# A nanobody against a bacterial biotin carboxyl carrier protein

The target is the biotin carboxyl carrier protein subunit of Bradyrhizobium acetyl-CoA carboxylase, or one domain of it: MPGLVVTTSVSPGQPVSAGTALMKIESIKLETIIRSPRDGVIDRIHFNGGESFERGAVLVTLSEEGR

The starting binder is a 116-residue nanobody (VHH): QVQLQESGGGLVQAGGSLRLSCAASGNTSSIDVMGWYRQAPGKEREFVAGITSRITGYADSVKGRFTISRDNAKNTVYLQMNSLKPEDTAVYYCAAFLKDEIDPYWGQGTQVTVSS

This is the structural model for those sequences.
Amino acid sequence: MPGLVVTTSVSPGQPVSAGTALMKIESIKLETIIRSPRDGVIDRIHFNGGESFERGAVLVTLSEEGR
Amino acid sequence: QVQLQESGGGLVQAGGSLRLSCAASGNTSSIDVMGWYRQAPGKEREFVAGITSRITGYADSVKGRFTISRDNAKNTVYLQMNSLKPEDTAVYYCAAFLKDEIDPYWGQGTQVTVSS
Repeated sequence: MPGLVVTTSVSPGQPVSAGTALMKIESIKLETIIRSPRDGVIDRIHFNGGESFERGAVLVTLSEEGR
Repeated sequence: QVQLQESGGGLVQAGGSLRLSCAASGNTSSIDVMGWYRQAPGKEREFVAGITSRITGYADSVKGRFTISRDNAKNTVYLQMNSLKPEDTAVYYCAAFLKDEIDPYWGQGTQVTVSS
């Protein structure tokens, strides 16, 4: 099991800035905060708290924005 | 430590308007995103509108009717709610998301009731 979502704090439609904490995950005894790579609006949360994901899974999708 | 104080809730006829305010105090320089959520009886809390220093976002159910804005000098965000419908009836919560913290801070909530 490559990872587990510990918690998420954002919802679809919600705006975020570059660096905004989106979720906390755990893999091999390490917790990691997944942060937004850019300003944007959350389009989809693919995994929620308590769900497992495989290596390479897309966890969060941001909407395409004009800038 | 951030404290949020909502105001502006009340009873209004369908088609009417209300303006909610949320004043932030405490460690406000660390706030990254602010927004509004709502919770109707028997339902889960849902996102309504949010604002960063650069962009805004809305739930599909309120687009075109609700407008979020911010007064940086007062550390206050506003939610202008127009064309209100009975289904907008809920407790509205202000939320503040800080840098480096995963969980937001919440206000106490303010009731909005839209009668038909």

The site spans target strand residues such as Thr7, Gln14, Pro15 and Met23, and loop residues including Ser9, Ser17 and Asp39. The nanobody meets it with all three CDRs and with framework residues Tyr37 and Phe47. Numbering is sequential along each chain, not an antibody scheme. All structures and binding effects here are computed rather than measured, and they may be mistaken.

## CDR2 and its neighbours

The first mutant is p.Arg54Ile, at a CDR2 arginine that forms a salt bridge with target Asp39. It ranks lower than the start. Isoleucine only grazes Asp39, and the missing charge pair is the likely cost.

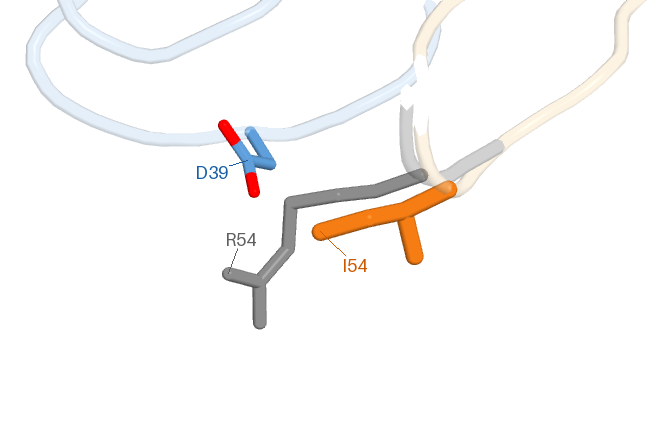
The p.Arg54Ile swap beside target Asp39, with the old side chain gray, the new one orange and target residues blue. Each close-up shows one of several predicted models, with close polar atoms joined by dashes; the description keeps to bonds found in a majority of the models.

In p.Asp32Tyr + p.Gly50Leu + p.Gly57Ser, the CDR1 aspartate being replaced hydrogen-bonds to target Ser17 and Thr20, while both CDR2 glycines brush target Pro15. The calculation strongly disfavors the mutant and finds no reliable binding pose. Lost hydrogen bonds or added bulk could be responsible.

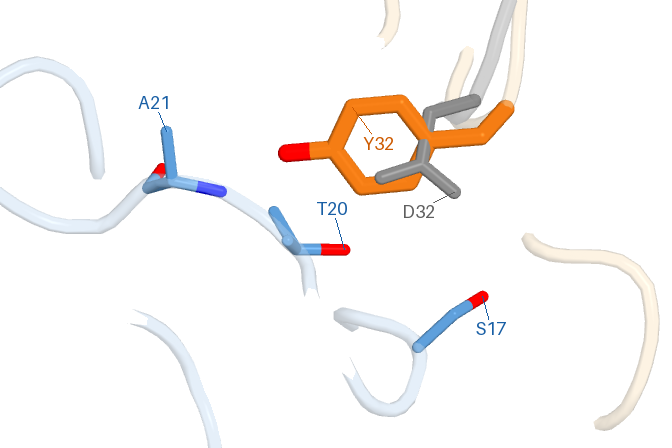
The p.Asp32Tyr swap, laid onto the earlier pose, with target Ser17, Thr20 and Ala21.

Next, p.Gly57Ile + p.Phe97Arg changes one of those glycines along with the CDR3 ring that rests against target Ser9 and Gln14. It ranks far lower, with no dependable placement. Isoleucine may crowd Pro15, or arginine may be a poor substitute for a flat ring.

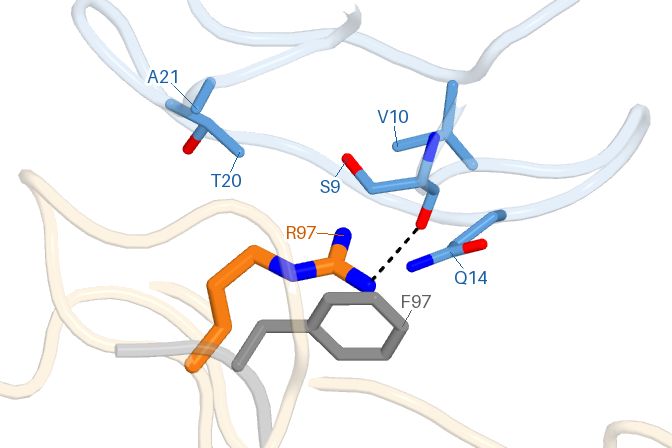
The p.Phe97Arg swap near target Ser9, Val10, Gln14, Thr20 and Ala21.

The pair p.Ser53Pro + p.Thr56Ile alters a CDR2 serine with no consistent contact and a threonine that skims target Pro15 and Val41. The modelled interface improves, and this becomes the running best. Both new side chains touch the target only lightly, but elsewhere binder Val33 settles against Pro15, Tyr37 hydrogen-bonds to target Ser11, and Lys99 to the backbone of target Ala18. Proline may stiffen the loop and help seat the nanobody, though neither swap is tested alone.

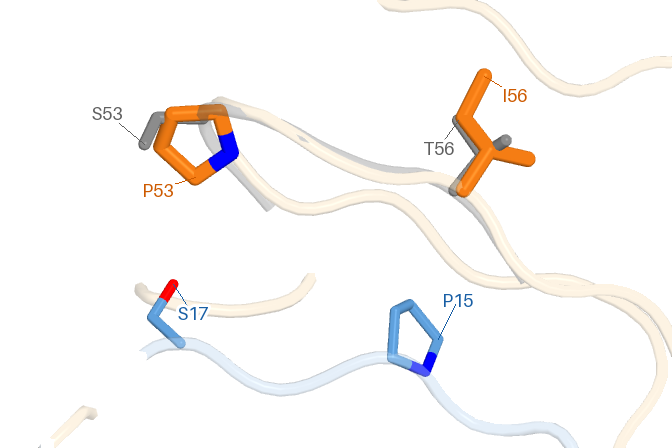
The p.Thr56Ile and p.Ser53Pro swaps with target Pro15 and Ser17.

## CDR3 and the Pro15 patch

With p.Phe97His, the ring against target Ser9 and Gln14 becomes smaller and more polar. The mutant underperforms in silico. Histidine keeps Ser9 but loses Gln14, and the recent Val33 and Tyr37 contacts vanish, suggesting that phenylalanine fills this spot better.

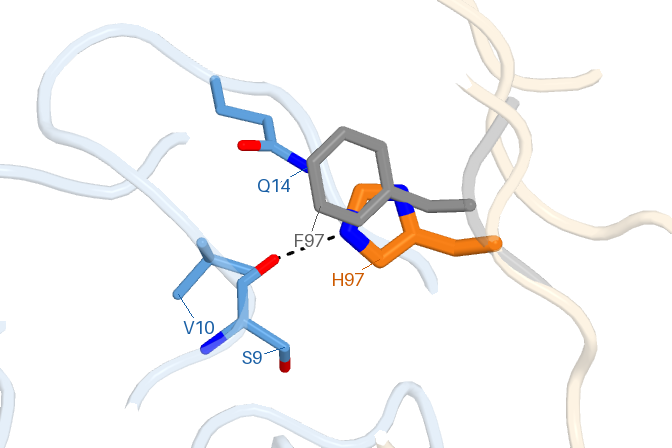
The p.Phe97His swap with target Ser9, Val10 and Gln14.

In the running best, CDR1 Val33 leans on target Pro15, CDR3 Asp100 pairs with target Arg35, and Glu101 grazes target Ala21. Changing them in p.Val33Trp + p.Asp100Ala + p.Glu101Tyr is predicted to be severely damaging. No trustworthy pose emerges. Tryptophan may be too large beside Pro15, but a salt bridge is removed at the same time.

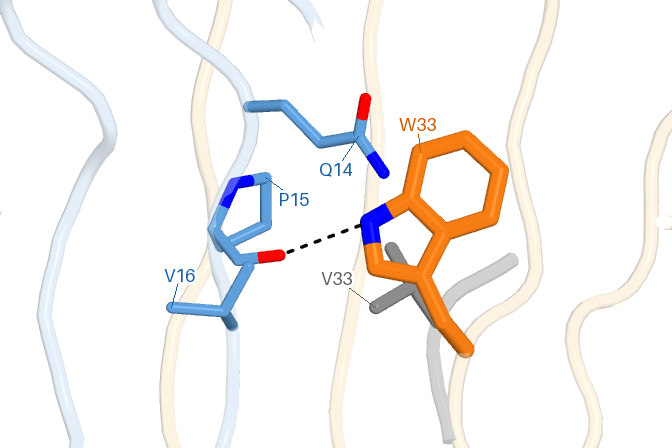
The p.Val33Trp swap near target Gln14, Pro15 and Val16.

The mutant p.Lys99Glu + p.Asp100Gly changes that salt-bridging aspartate and its neighbour, which hydrogen-bonds to the backbones of target Ala18 and Ala21 and lies against Gly19. The modelled interface deteriorates sharply. Glu99 makes no lasting contact, and Gly100 holds Arg35 only through its backbone. Glutamate cannot donate a side-chain hydrogen bond as lysine does, and glycine may also loosen the loop.

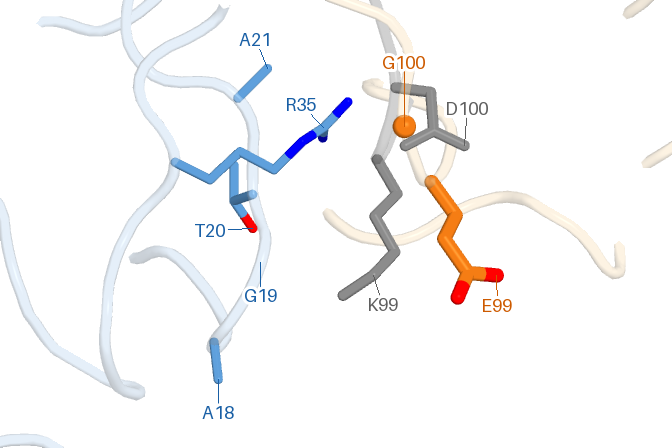
The p.Lys99Glu and p.Asp100Gly swaps with target Ala18 through Ala21 and Arg35.

Back in CDR2, p.Ile51Phe enlarges a residue in marginal contact with target Pro15. It is disfavored by the calculation. The ring is just as marginal, while binder Tyr37 and Phe47 lose target Ser11 and Val33 loses Pro15. Arg54 and Lys99 gain contacts, so the cost may come from a small shift of the whole binder.

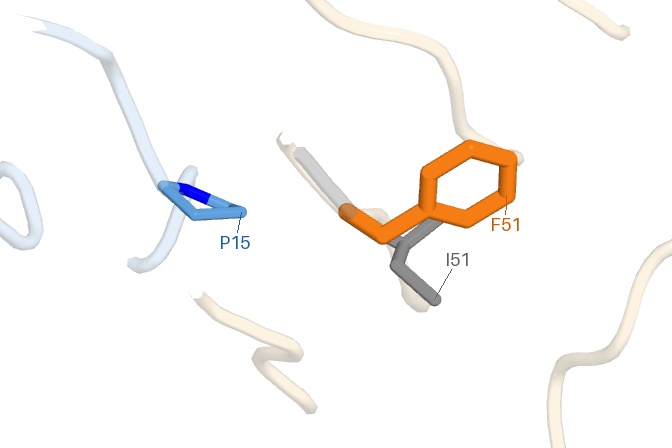
The p.Ile51Phe swap beside target Pro15.

The swap p.Ile102Leu reshapes a CDR3 side chain nestled among target Thr7, Thr8, Ala21, Leu22, Met23 and Ile33. It ranks lower. Leucine trades Thr8 and Leu22 for Ser9 and Lys24, and the Val33 and Tyr37 contacts go again. Since the two residues are isomers, shape probably matters here beyond hydrophobicity.

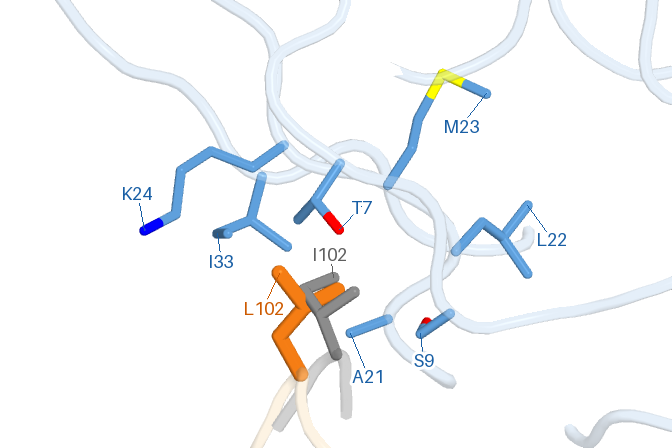
The p.Ile102Leu swap among target Thr7, Ser9, Ala21 through Lys24 and Ile33.

In p.Phe97Glu + p.Lys99Glu + p.Asp100Gly, the old residues meet target Ser9 and Gln14, the Ala18 loop, and Arg35, respectively. The mutant underperforms badly in silico. Glu97 hydrogen-bonds to Gln14 but gives up the ring's packing, and Glu99 is again disengaged. The other two swaps already fare poorly together, so the effect of Glu97 is unclear.

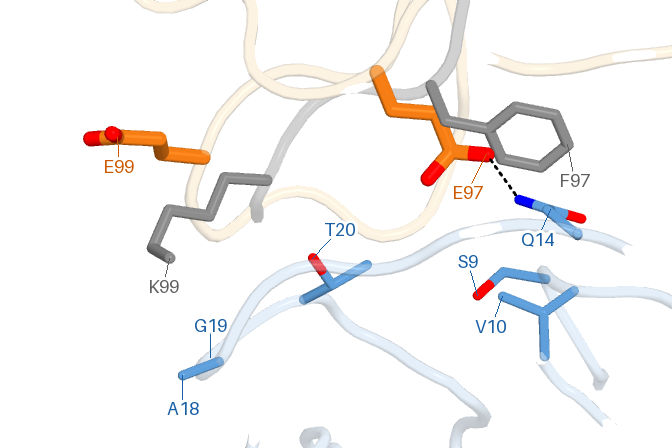
The p.Phe97Glu and p.Lys99Glu swaps with target Ser9, Val10, Gln14 and Ala18 through Thr20.

Another single swap, p.Ile102Met, replaces the branched residue lying between target Thr7 and Ile33 with a flexible chain. It is strongly disfavored by the calculation. Methionine reaches Ser9, Met23, Lys24 and Ile33 but leaves Thr7 and Ala21, which suggests that covering those two matters.

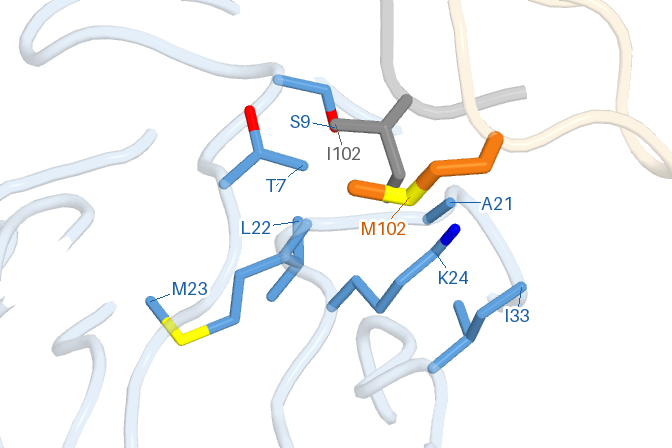
The p.Ile102Met swap among target Thr7, Ser9, Ala21 through Lys24 and Ile33.

The pair p.Lys99Glu + p.Asp100Tyr revisits the binder's links to the target's Ala18 loop and Arg35. It ranks far lower. Glu99 finds no stable partner, and Tyr100 only skims Arg35. Glutamate at 99 is a common thread, but it always arrives with the loss of Asp100, so their effects cannot be separated.

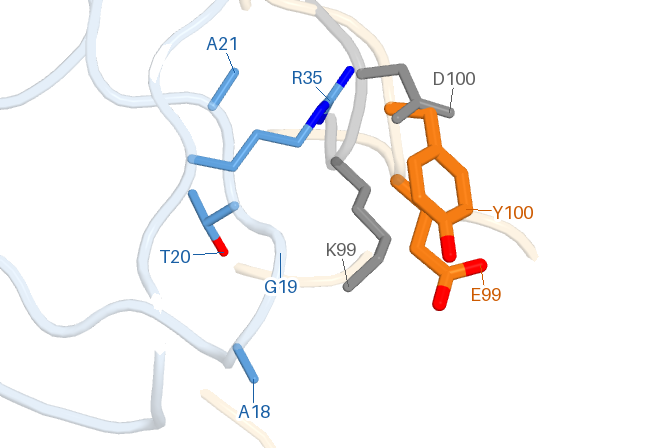
The p.Lys99Glu and p.Asp100Tyr swaps with target Ala18 through Ala21 and Arg35.

## CDR2 and the centre of the site

The mutant p.Thr52Asp + p.Arg54Met + p.Phe97Leu changes the threonine against target Pro15 and Val16, the partner of Asp39, and the ring beside Ser9 and Gln14. The modelled interface deteriorates greatly, leaving the pose unresolved. Each swap plausibly disturbs an existing contact.

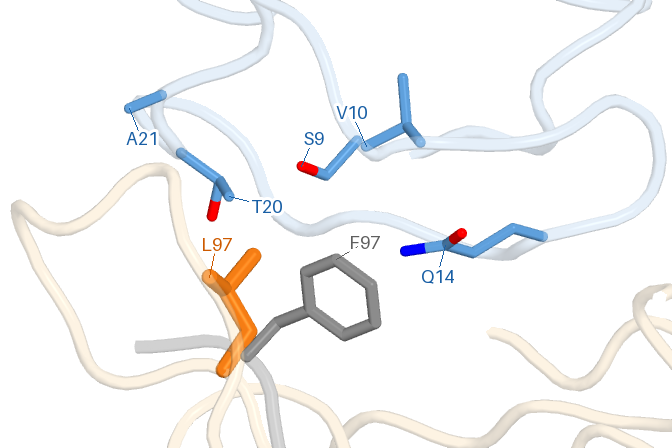
The p.Phe97Leu swap, laid onto the earlier pose, with target Ser9, Val10, Gln14, Thr20 and Ala21.

In p.Met34Val + p.Ile51Phe + p.Gly57Ala, the CDR1 methionine has no regular target contact, while the two CDR2 residues brush target Pro15. The mutant outperforms the running best in silico and takes its place. Ala57 now presses against Pro15 and the Ile102 backbone hydrogen-bonds to target Ser9, although the Ser11 and Ala18 contacts are lost. A methyl group may fill a small gap at Pro15. Phe51 is disfavored alone, so Val34 or Ala57 presumably accommodates or outweighs it.

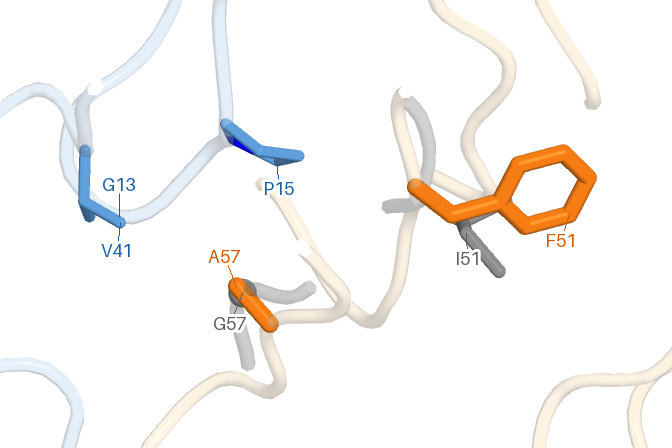
The p.Gly57Ala and p.Ile51Phe swaps with target Gly13, Pro15 and Val41.

Next comes p.Ile55Val + p.Asp100Asn + p.Pro104Arg. Binder Ile55 covers target Pro15, Asp39 and Gly40, Asp100 no longer has a persistent partner, and Pro104 grazes target Ser9. The mutant ranks lower. Arg104 gains a hydrogen bond to the Ser9 backbone and Asn100 brushes Arg35, but the shorter Val55 keeps only Pro15. That lost reach, or losing the proline's rigidity, may outweigh the gain.

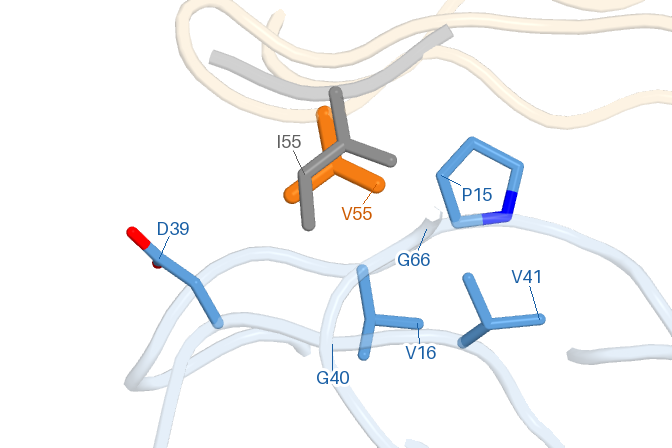
The p.Ile55Val swap with target Pro15, Val16, Asp39 through Val41 and Gly66.

## The Thr7 and Val16 sides of the site

At this point binder Ile102 touches target Ile33 and hydrogen-bonds through its backbone to Ser9. The swap p.Ile102Tyr is predicted to be advantageous and becomes the running best. Tyrosine spreads over Ser9, Ala21, Met23, Lys24 and Ile33, and hydrogen-bonds to the Thr7 side chain and the Thr7 and Lys24 backbones, while binder Asp32 loses target Thr20. A rigid ring with a polar tip seems to suit this hydrophobic patch and its polar rim, offering what leucine and methionine could not in the earlier background.

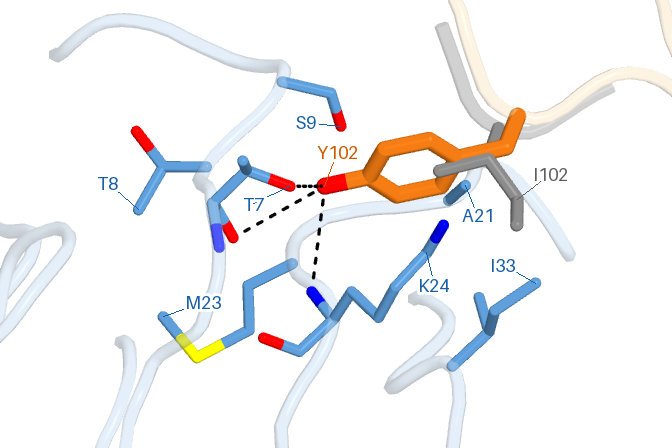
The p.Ile102Tyr swap among target Thr7 through Ser9, Ala21, Met23, Lys24 and Ile33.

On its own, p.Thr52Asp replaces the threonine against target Pro15 and Val16. It is predicted to be highly damaging, and no credible pose remains. A carboxylate probably pays heavily for shedding water against these nonpolar residues. This swap could also account for the earlier triple mutant that contains it.

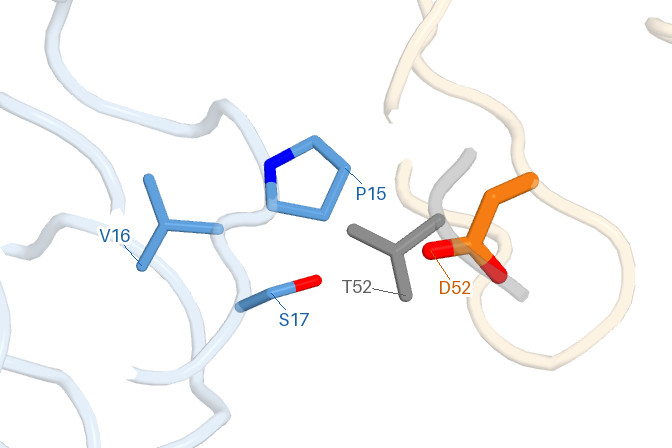
The p.Thr52Asp swap, laid onto the earlier pose, with target Pro15, Val16 and Ser17.

The mutant p.Asp32Ser + p.Thr52Arg + p.Ala57Asp changes the hydrogen-bond partner of target Ser17 and two residues against Pro15. It ranks far lower and cannot be placed reliably. Charges beside Pro15 are a plausible cause, though losing Asp32 may contribute.

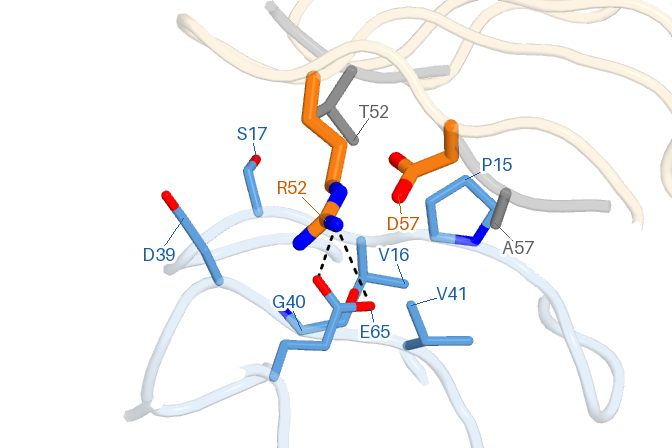
The p.Thr52Arg and p.Ala57Asp swaps with target Pro15 through Ser17, Asp39 through Val41 and Glu65.

## What this target wants

The overall best carries p.Met34Val + p.Ile51Phe + p.Ser53Pro + p.Thr56Ile + p.Gly57Ala + p.Ile102Tyr. It ranks far higher than the start, and its interface is predicted with confidence.

Its sequence is: QVQLQESGGGLVQAGGSLRLSCAASGNTSSIDVVGWYRQAPGKEREFVAGFTPRIIAYADSVKGRFTISRDNAKNTVYLQMNSLKPEDTAVYYCAAFLKDEYDPYWGQGTQVTVSS

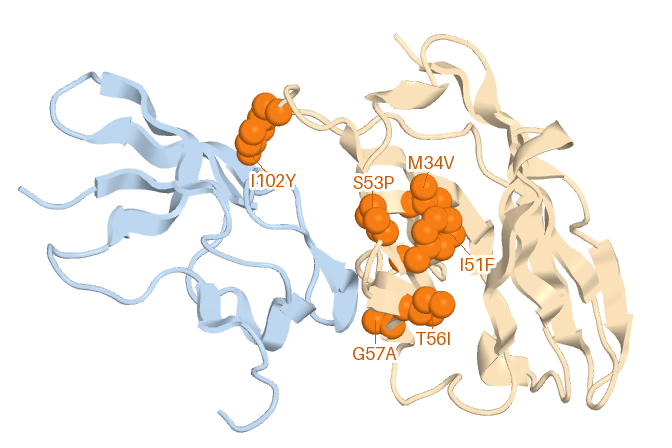
The final complex, with the target pale blue, the binder pale orange and side chains that differ from the start as orange spheres.

The predictions favor close, uncharged packing around target Pro15, supplied by binder Thr52, Ile55, Ala57 and Phe47. They favor phenylalanine at 97 against target Ser9, Val10 and Gln14, and tyrosine at 102, combining packing over Met23 and Ile33 with hydrogen bonds to Thr7 and Lys24. Around these, binder Arg54 supplies a positive charge for target Asp39, while Asp32 and Tyr37 hydrogen-bond to target Ser17 and Gln14. Pro53, Ile56, Val34 and Phe51 are supported only in their combinations.

The calculation argues against charge at 52, isoleucine at 54, histidine at 97, and leucine or methionine at 102. Less certainly, because the swaps come in groups, it discourages anything larger than alanine at 57 and replacing Lys99 and Asp100 together.